User: The target is a probable nicotinate-nucleotide adenylyltransferase from Mogibacterium.

Target sequence: MSKIAIFGGTFDPIHLAHIRLAETAVDELYLDKVIFMPNAVSPFKLDAKISSGADRCNMIELAIQGNPQLELTRYEIEKKGISYTYETLIELSRIYSSRLYFILGYDSVVAIDKWHRGANILREFPLITALRPGTENEIGKNKIREYRELYSAEIHILHMPPIDCSSSAIREACRAGNPLTGLVDEKVEEYIIANELYKD

Starting minibinder sequence: MSEELKEKAKKFSKEELKLYAAYALNGNKNGEEIDLVLESVRKAYGGDMGLSDEELNELLQYNYPLVEPEEVDEIVEEYYKNQ

In silico complex, binder last:
């Protein structure tokens, strides 16, 4: 049976910490693939300076080029209306004929029981995350314990070193005219420059 | 939560903390990165909250229990209607 994980996020831009997380998930859990799923822009935040869905998808395609285990879906970008992760996972499970894993960051683990039908996600889909090392965040550790007890949640905590890389830091580096070496794929950096992203 | 953060948090009412937590949960459930989520919260507050990003994130996480899942979008929608 195929083992497929969905990795949702804004990806503005996708960066090397995203890629490393996906690769680690493939390696530790023997996944067949990870599918990056960029989100649509929230209607309540239309004045936000978020790159177009097309630009974000293009950058993902460049970053995953040459790795057949990493793929892109435009499902949420092309969908009309509000997207709820639970409904998306149900539909994608039908499309792939597979029970999907869901990759989410530590901050989302803390919040997921407050998402639309978050309890259903926790009961029905294996989750993949990485904890922040060093200074513990007891909230997340307690939430994982709670989810396992209340929902019999299957939660996989990856064993990887921290990567100090964020889309916000990359956008700020772009505004400052600083190189992005070691933060994003070289082809993504070239795309950002050619399309004058993150200049304002 | 550290004693220093508890002291800094005293300037926010429970109602404000619930609003900010709902804002953060709304962004988070839509797949927004934490940096953008925190930026949204600071925008809703109208300035510098006197907190680092780490402090703000921790404060918001401690206050997520104030918000029920059903309330997240309702609280944010009500806020935007009153702008």

Reply: All structures and effects on binding here are a prediction model's presumably reasonable guesses, not measurements.

User: Does K29E in the binder make its association with the target less stable?

Reply: No, the predicted association becomes more stable. Like the lysine, Glu29 rests against target Trp115, but its carboxylate also accepts a hydrogen bond from the backbone of target His116, which probably helps. Binder Asp73 gains a hydrogen bond to target Tyr84 too. This mutant becomes the template, the best design so far.

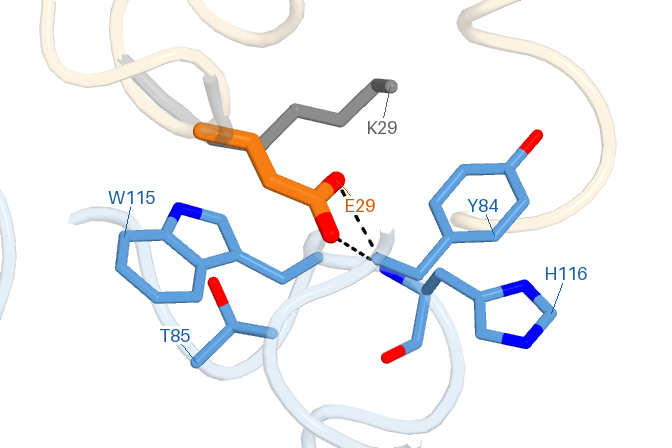
K29E near target Tyr84, Trp115 and His116, with the old side chain gray, the new one orange and target residues blue. These views use one predicted model apiece and draw its polar contacts as dashes; the discussion ignores those that don't recur across predictions.

User: Does the Y80R mutant show enhanced affinity over the template?

Reply: No, predicted affinity is greatly diminished. Tyr80, in binder helix 5, lies against target Phe44 and hydrogen-bonds to its backbone. Arginine still touches Phe44 but loses that bond and brings a positive charge near target Lys45, likely causing repulsion.

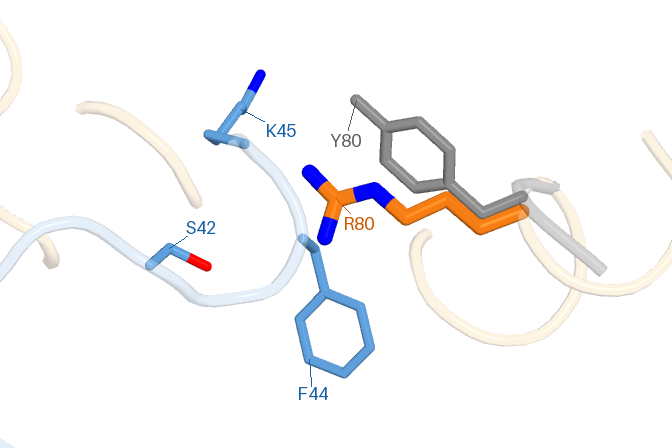
Y80R with target Ser42, Phe44 and Lys45.

User: For binding, is E77M an upgrade or a downgrade?

Reply: Neither; it is predicted to be a sideways move, so the template stays. Both side chains lean on target Phe44 from helix 5, suggesting that this contact needs no charge.

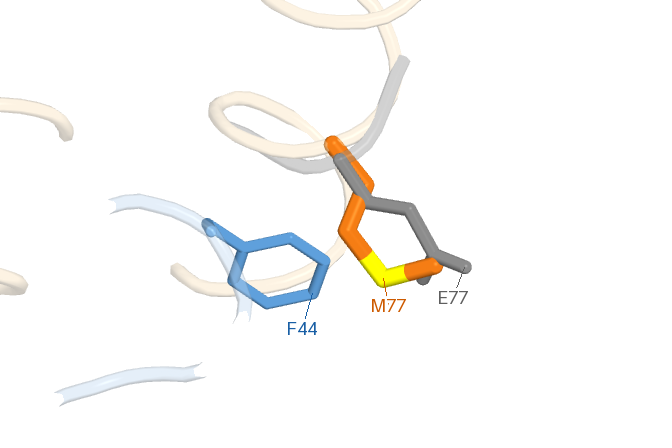
E77M beside target Phe44.

User: Do E29R and Y62K together make the association less stable?

Reply: Yes, far less stable in the model. Binder Arg29 loses the bond to target His116 and only grazes Trp115, while binder position 62 stays marginal to target Ile139. The binder shifts, and its Asp73 lets go of target Tyr84. Losing the acceptor at 29 is a plausible cause, though Y62K may contribute.

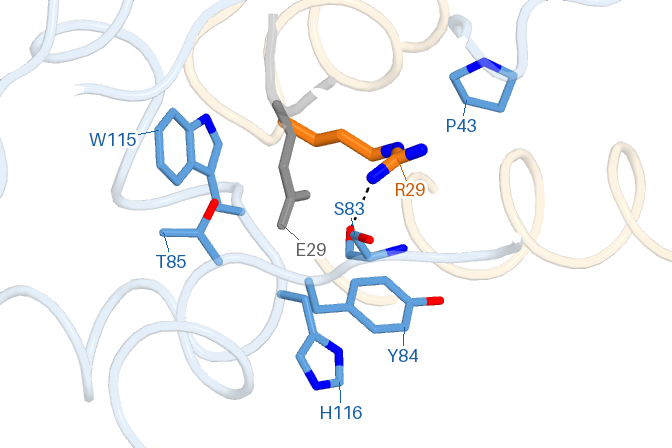
E29R with target Ser83, Thr85, Trp115 and His116.

User: Does E54R enhance affinity over the template?

Reply: No, computed affinity is comparable. Glu54, in binder helix 4, has no steady partner, and arginine merely brushes target Glu136, apparently too lightly for the opposite charges to matter.

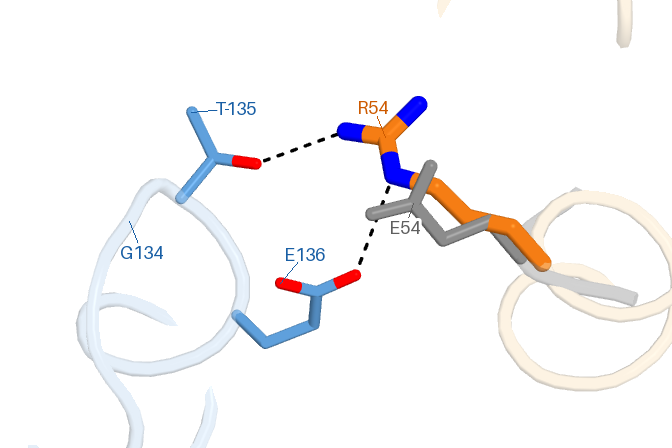
E54R near target Gly134, Thr135 and Glu136.

User: Is N57D with D73T an upgrade or a downgrade?

Reply: A predicted downgrade. Binder Asn57 hydrogen-bonds to target Asp107; aspartate, lacking the amide donor, loses that bond, and binder Gln61 loses its own to Asp107. Binder Thr73 keeps the hydrogen bond to target Tyr84 but not the packing. Either substitution could be responsible.

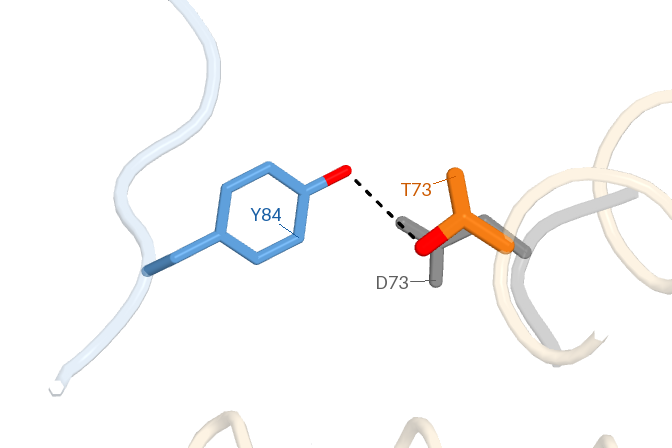
D73T beside target Tyr84.

User: Does P69A destabilize the association?

Reply: No, modelled stability is about the same. In helix 5, alanine sits against target Lys114 as proline does, so the ring seems dispensable.

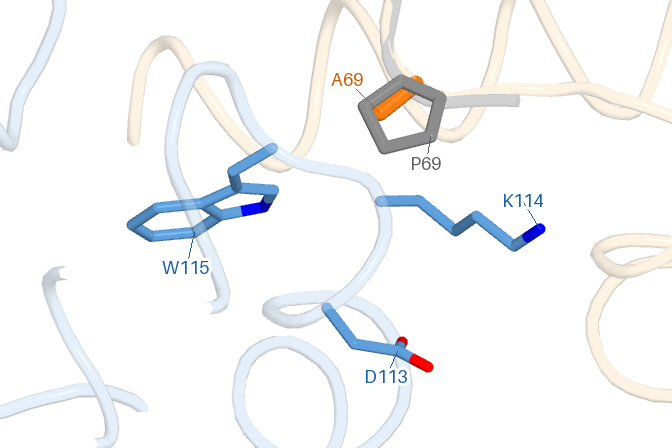
P69A with target Asp113, Lys114 and Trp115.

User: Does the mutant with E33V and Q61Y show enhanced affinity?

Reply: No, expected affinity falls sharply, and the binder cannot be placed reliably. In the template, loop residue Glu33 hydrogen-bonds to target Ser167 and Ser168 and pairs with target Arg171, while Gln61 bonds to target Asp107. Valine cannot make such polar contacts and tyrosine may crowd its site, but their effects cannot be separated.

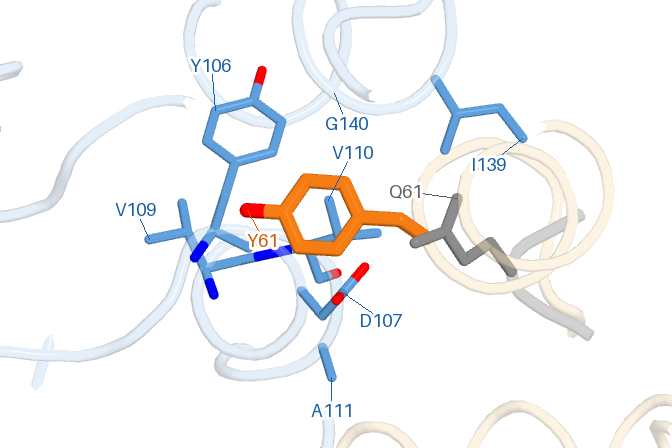
Q61Y laid onto the template's pose, near target Asp107, Val110 and Ile139.

User: Is E54I an upgrade or a downgrade?

Reply: Neither, by prediction. Like glutamate, isoleucine finds no lasting contact with the target, so its hydrophobic surface presumably goes unused.

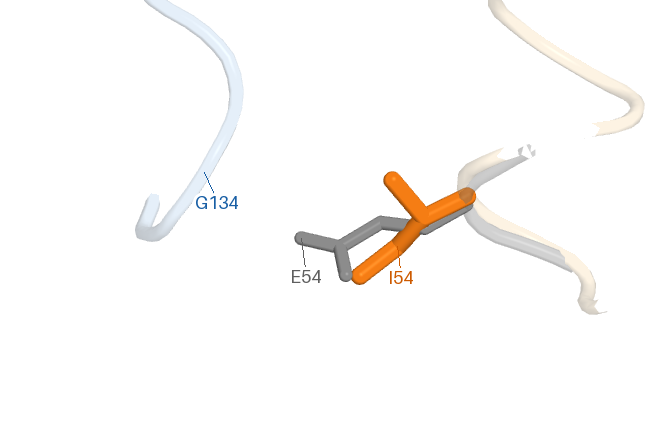
E54I near target Gly134.

User: Does P65D make the association less stable?

Reply: No, predicted stability hardly changes. Pro65, in binder helix 4, only skims target Lys114. Aspartate forms a salt bridge with that lysine but also approaches target Asp113, so attraction and repulsion may cancel.

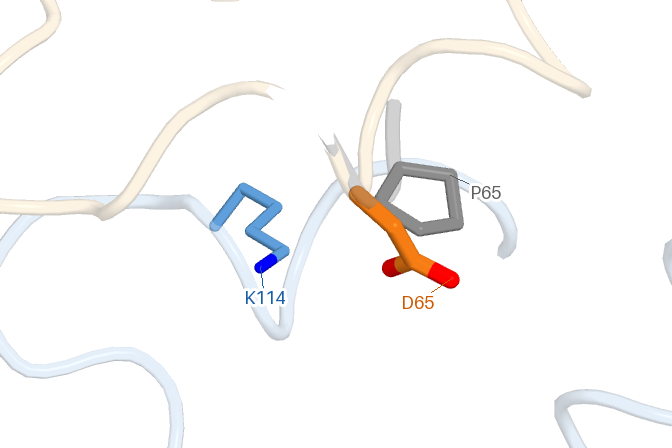
P65D beside target Lys114.

User: Do S40K and V76I enhance affinity over the template?

Reply: No, computed affinity is much diminished. Ser40, in binder helix 3, scarcely reaches target Lys45, whereas lysine lies against target Leu46 and Ala48. Binder position 76 meets target Phe44 either way. Binder Glu33 loses its packing against target Ser167, but other contacts appear, so the contacts do not readily explain the drop.

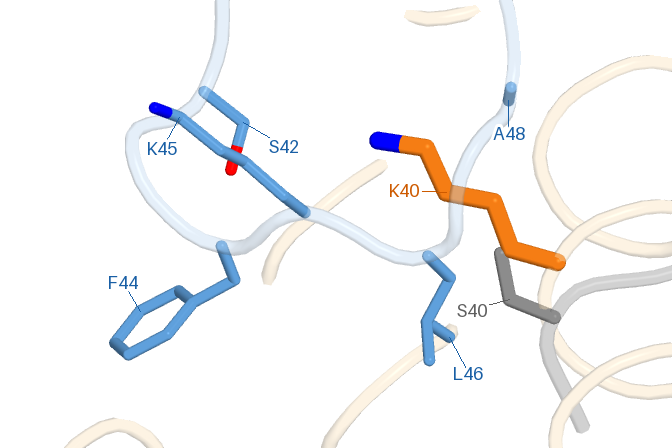
S40K with target Lys45, Leu46 and Ala48.

User: Is E29S with G31H an upgrade or a downgrade?

Reply: A large predicted downgrade, with no trustworthy binding arrangement. The backbone of binder Gly31, in a loop, hydrogen-bonds to target Thr10, an approach that may leave no room for histidine. Serine at 29 may also be too short to reach target His116.

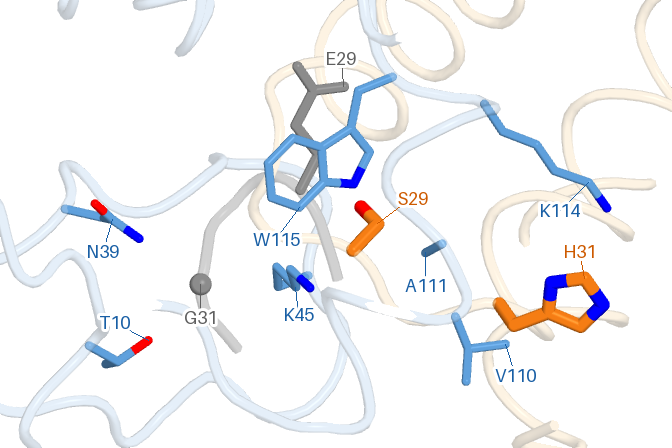
E29S and G31H with target Thr10, Asn39, Lys45 and Trp115.

User: Does L25M make the association less stable?

Reply: Yes, the modelled association is far less stable. Leu25, in binder helix 2, touches target Ala111 and Lys114; methionine keeps only Lys114. Binder Tyr64 also parts from target Val110, and binder Val67 loses its backbone bond to Lys114. The longer, flexible chain perhaps unsettles these neighbors.

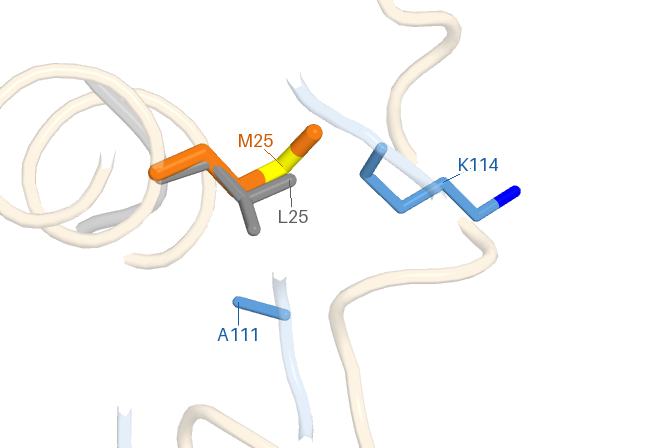
L25M with target Ala111 and Lys114.

User: Does the mutant with L25I and N30F show enhanced affinity?

Reply: Yes, predicted affinity is enhanced. Binder Asn30 offers a backbone hydrogen bond to target Asn39, whereas Phe30 nestles among target Ser42, Pro43, Phe44, Ile82 and Tyr84, a largely nonpolar patch suited to an aromatic ring. Binder Ile25 retains only the contact with target Lys114. Binder Asn26 gains a bond to Ser42, while Gly31 loses part of its bonding to target Thr10. The ring looks the likelier contributor, but no mutant isolates it. Both substitutions join K29E in the template.

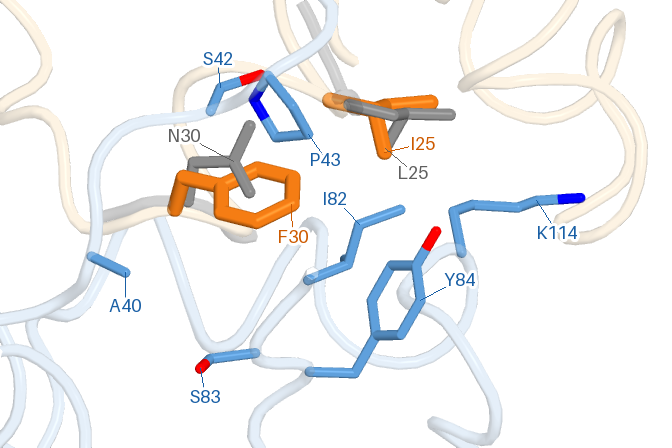
N30F and L25I with target Ser42, Pro43, Ile82, Tyr84 and Lys114.

User: Is I25Y with E29M an upgrade or a downgrade?

Reply: A steep downgrade in the prediction, which leaves the binder's placement uncertain. Methionine cannot reproduce the carboxylate's bond to target His116, and tyrosine may be too bulky beside target Lys114. Either could be at fault.

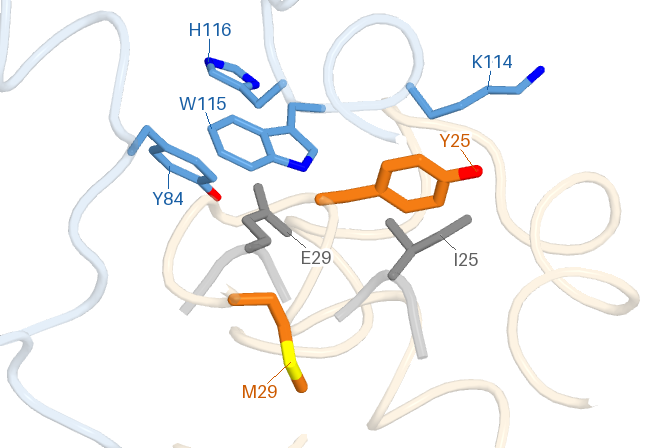
E29M and I25Y with target Tyr84, Lys114, Trp115 and His116.

User: Does E54D destabilize the association?

Reply: No, computed stability is about the same. Binder Glu54 just grazes target Gly134, while aspartate forms a salt bridge with target Arg132. At the interface's edge, competition from water may leave that pairing worth little.

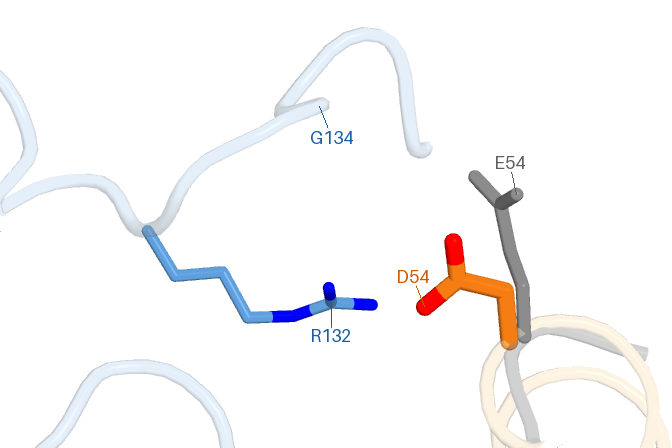
E54D with target Arg132 and Gly134.

User: Do N28L and L36D enhance affinity over the template?

Reply: Yes, expected affinity is enhanced. In helix 2, Leu28 trades asparagine's hydrogen bonds to target Ser108 and Trp115 for packing against target Asp107, while still touching Ser108. In helix 3, Leu36 hardly meets target Arg171, whereas Asp36 forms a salt bridge with it. Better charge matching, added packing or both may outweigh the losses, which include binder Glu29's contact with target Tyr84. Both substitutions enter the template.

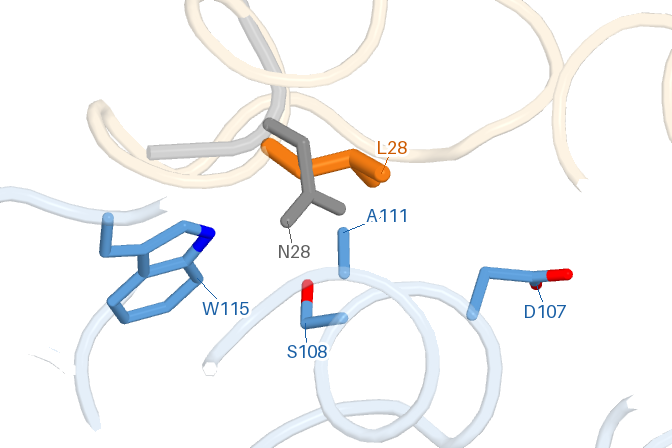
N28L with target Asp107, Ser108, Ala111 and Trp115.

User: Is E33D with E77M an upgrade or a downgrade?

Reply: Neither; the model makes it a sideways move. The binder's shorter Asp33 gives up hydrogen bonds to target His15, His18 and Ser167, while its Met77 maintains contact with target Phe44. The contacts do not explain why those losses cost so little, though the retained negative charge may matter.

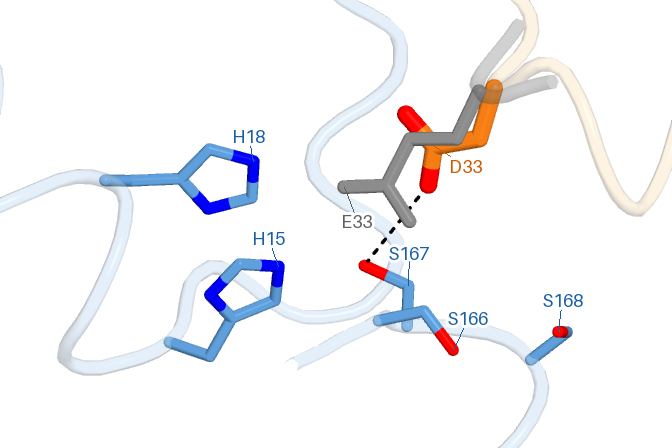
E33D with target His15, His18 and Ser167.

User: Which design is best overall?

Reply: The one carrying L25I, N28L, K29E, N30F and L36D. It is predicted to bind far better than the start, with a confidently modelled interface.

Its sequence: MSEELKEKAKKFSKEELKLYAAYAINGLEFGEEIDDVLESVRKAYGGDMGLSDEELNELLQYNYPLVEPEEVDEIVEEYYKNQ

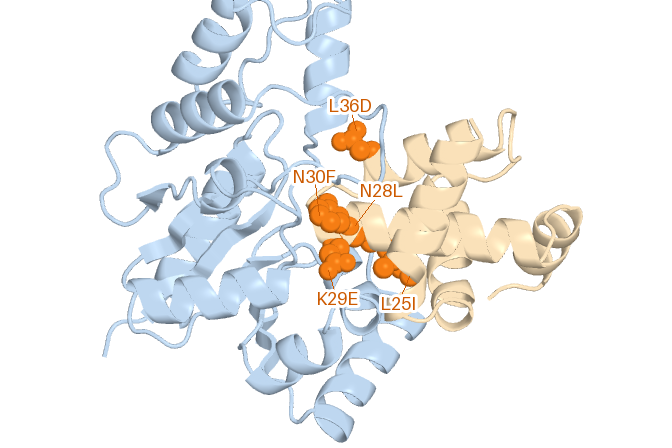
The whole final complex, with the target pale blue, the binder pale orange and side chains that differ from the start as orange spheres.

User: What does this target want from a binder?

Reply: The predictions favor an interface centered on binder helix 2 and the following loop. The clearest preference is glutamate at 29, accepting a hydrogen bond from the backbone of target His116. An aromatic ring at 30, among target Pro43, Phe44 and Tyr84, is favored together with isoleucine at 25 against target Lys114. So is leucine at 28, beside target Asp107 and Ser108, together with aspartate at 36 facing target Arg171.

Around that center, they favor keeping glycine at 31 by target Thr10, an acidic residue at 33, amides at 57 and 61 near target Asp107, and aspartate at 73 by target Tyr84, although that evidence comes from paired substitutions. Tyrosine at 80 suits target Phe44, while binder positions 54, 65, 69 and 77 tolerate the substitutions tried without benefit.

The predictions argue against methionine at 25 and arginine at 80 beside target Lys45. Less certainly, they also disfavor replacing Glu29, adding bulk at 25, 31 or 61, removing the charge at 33, and combining lysine at 40 with isoleucine at 76.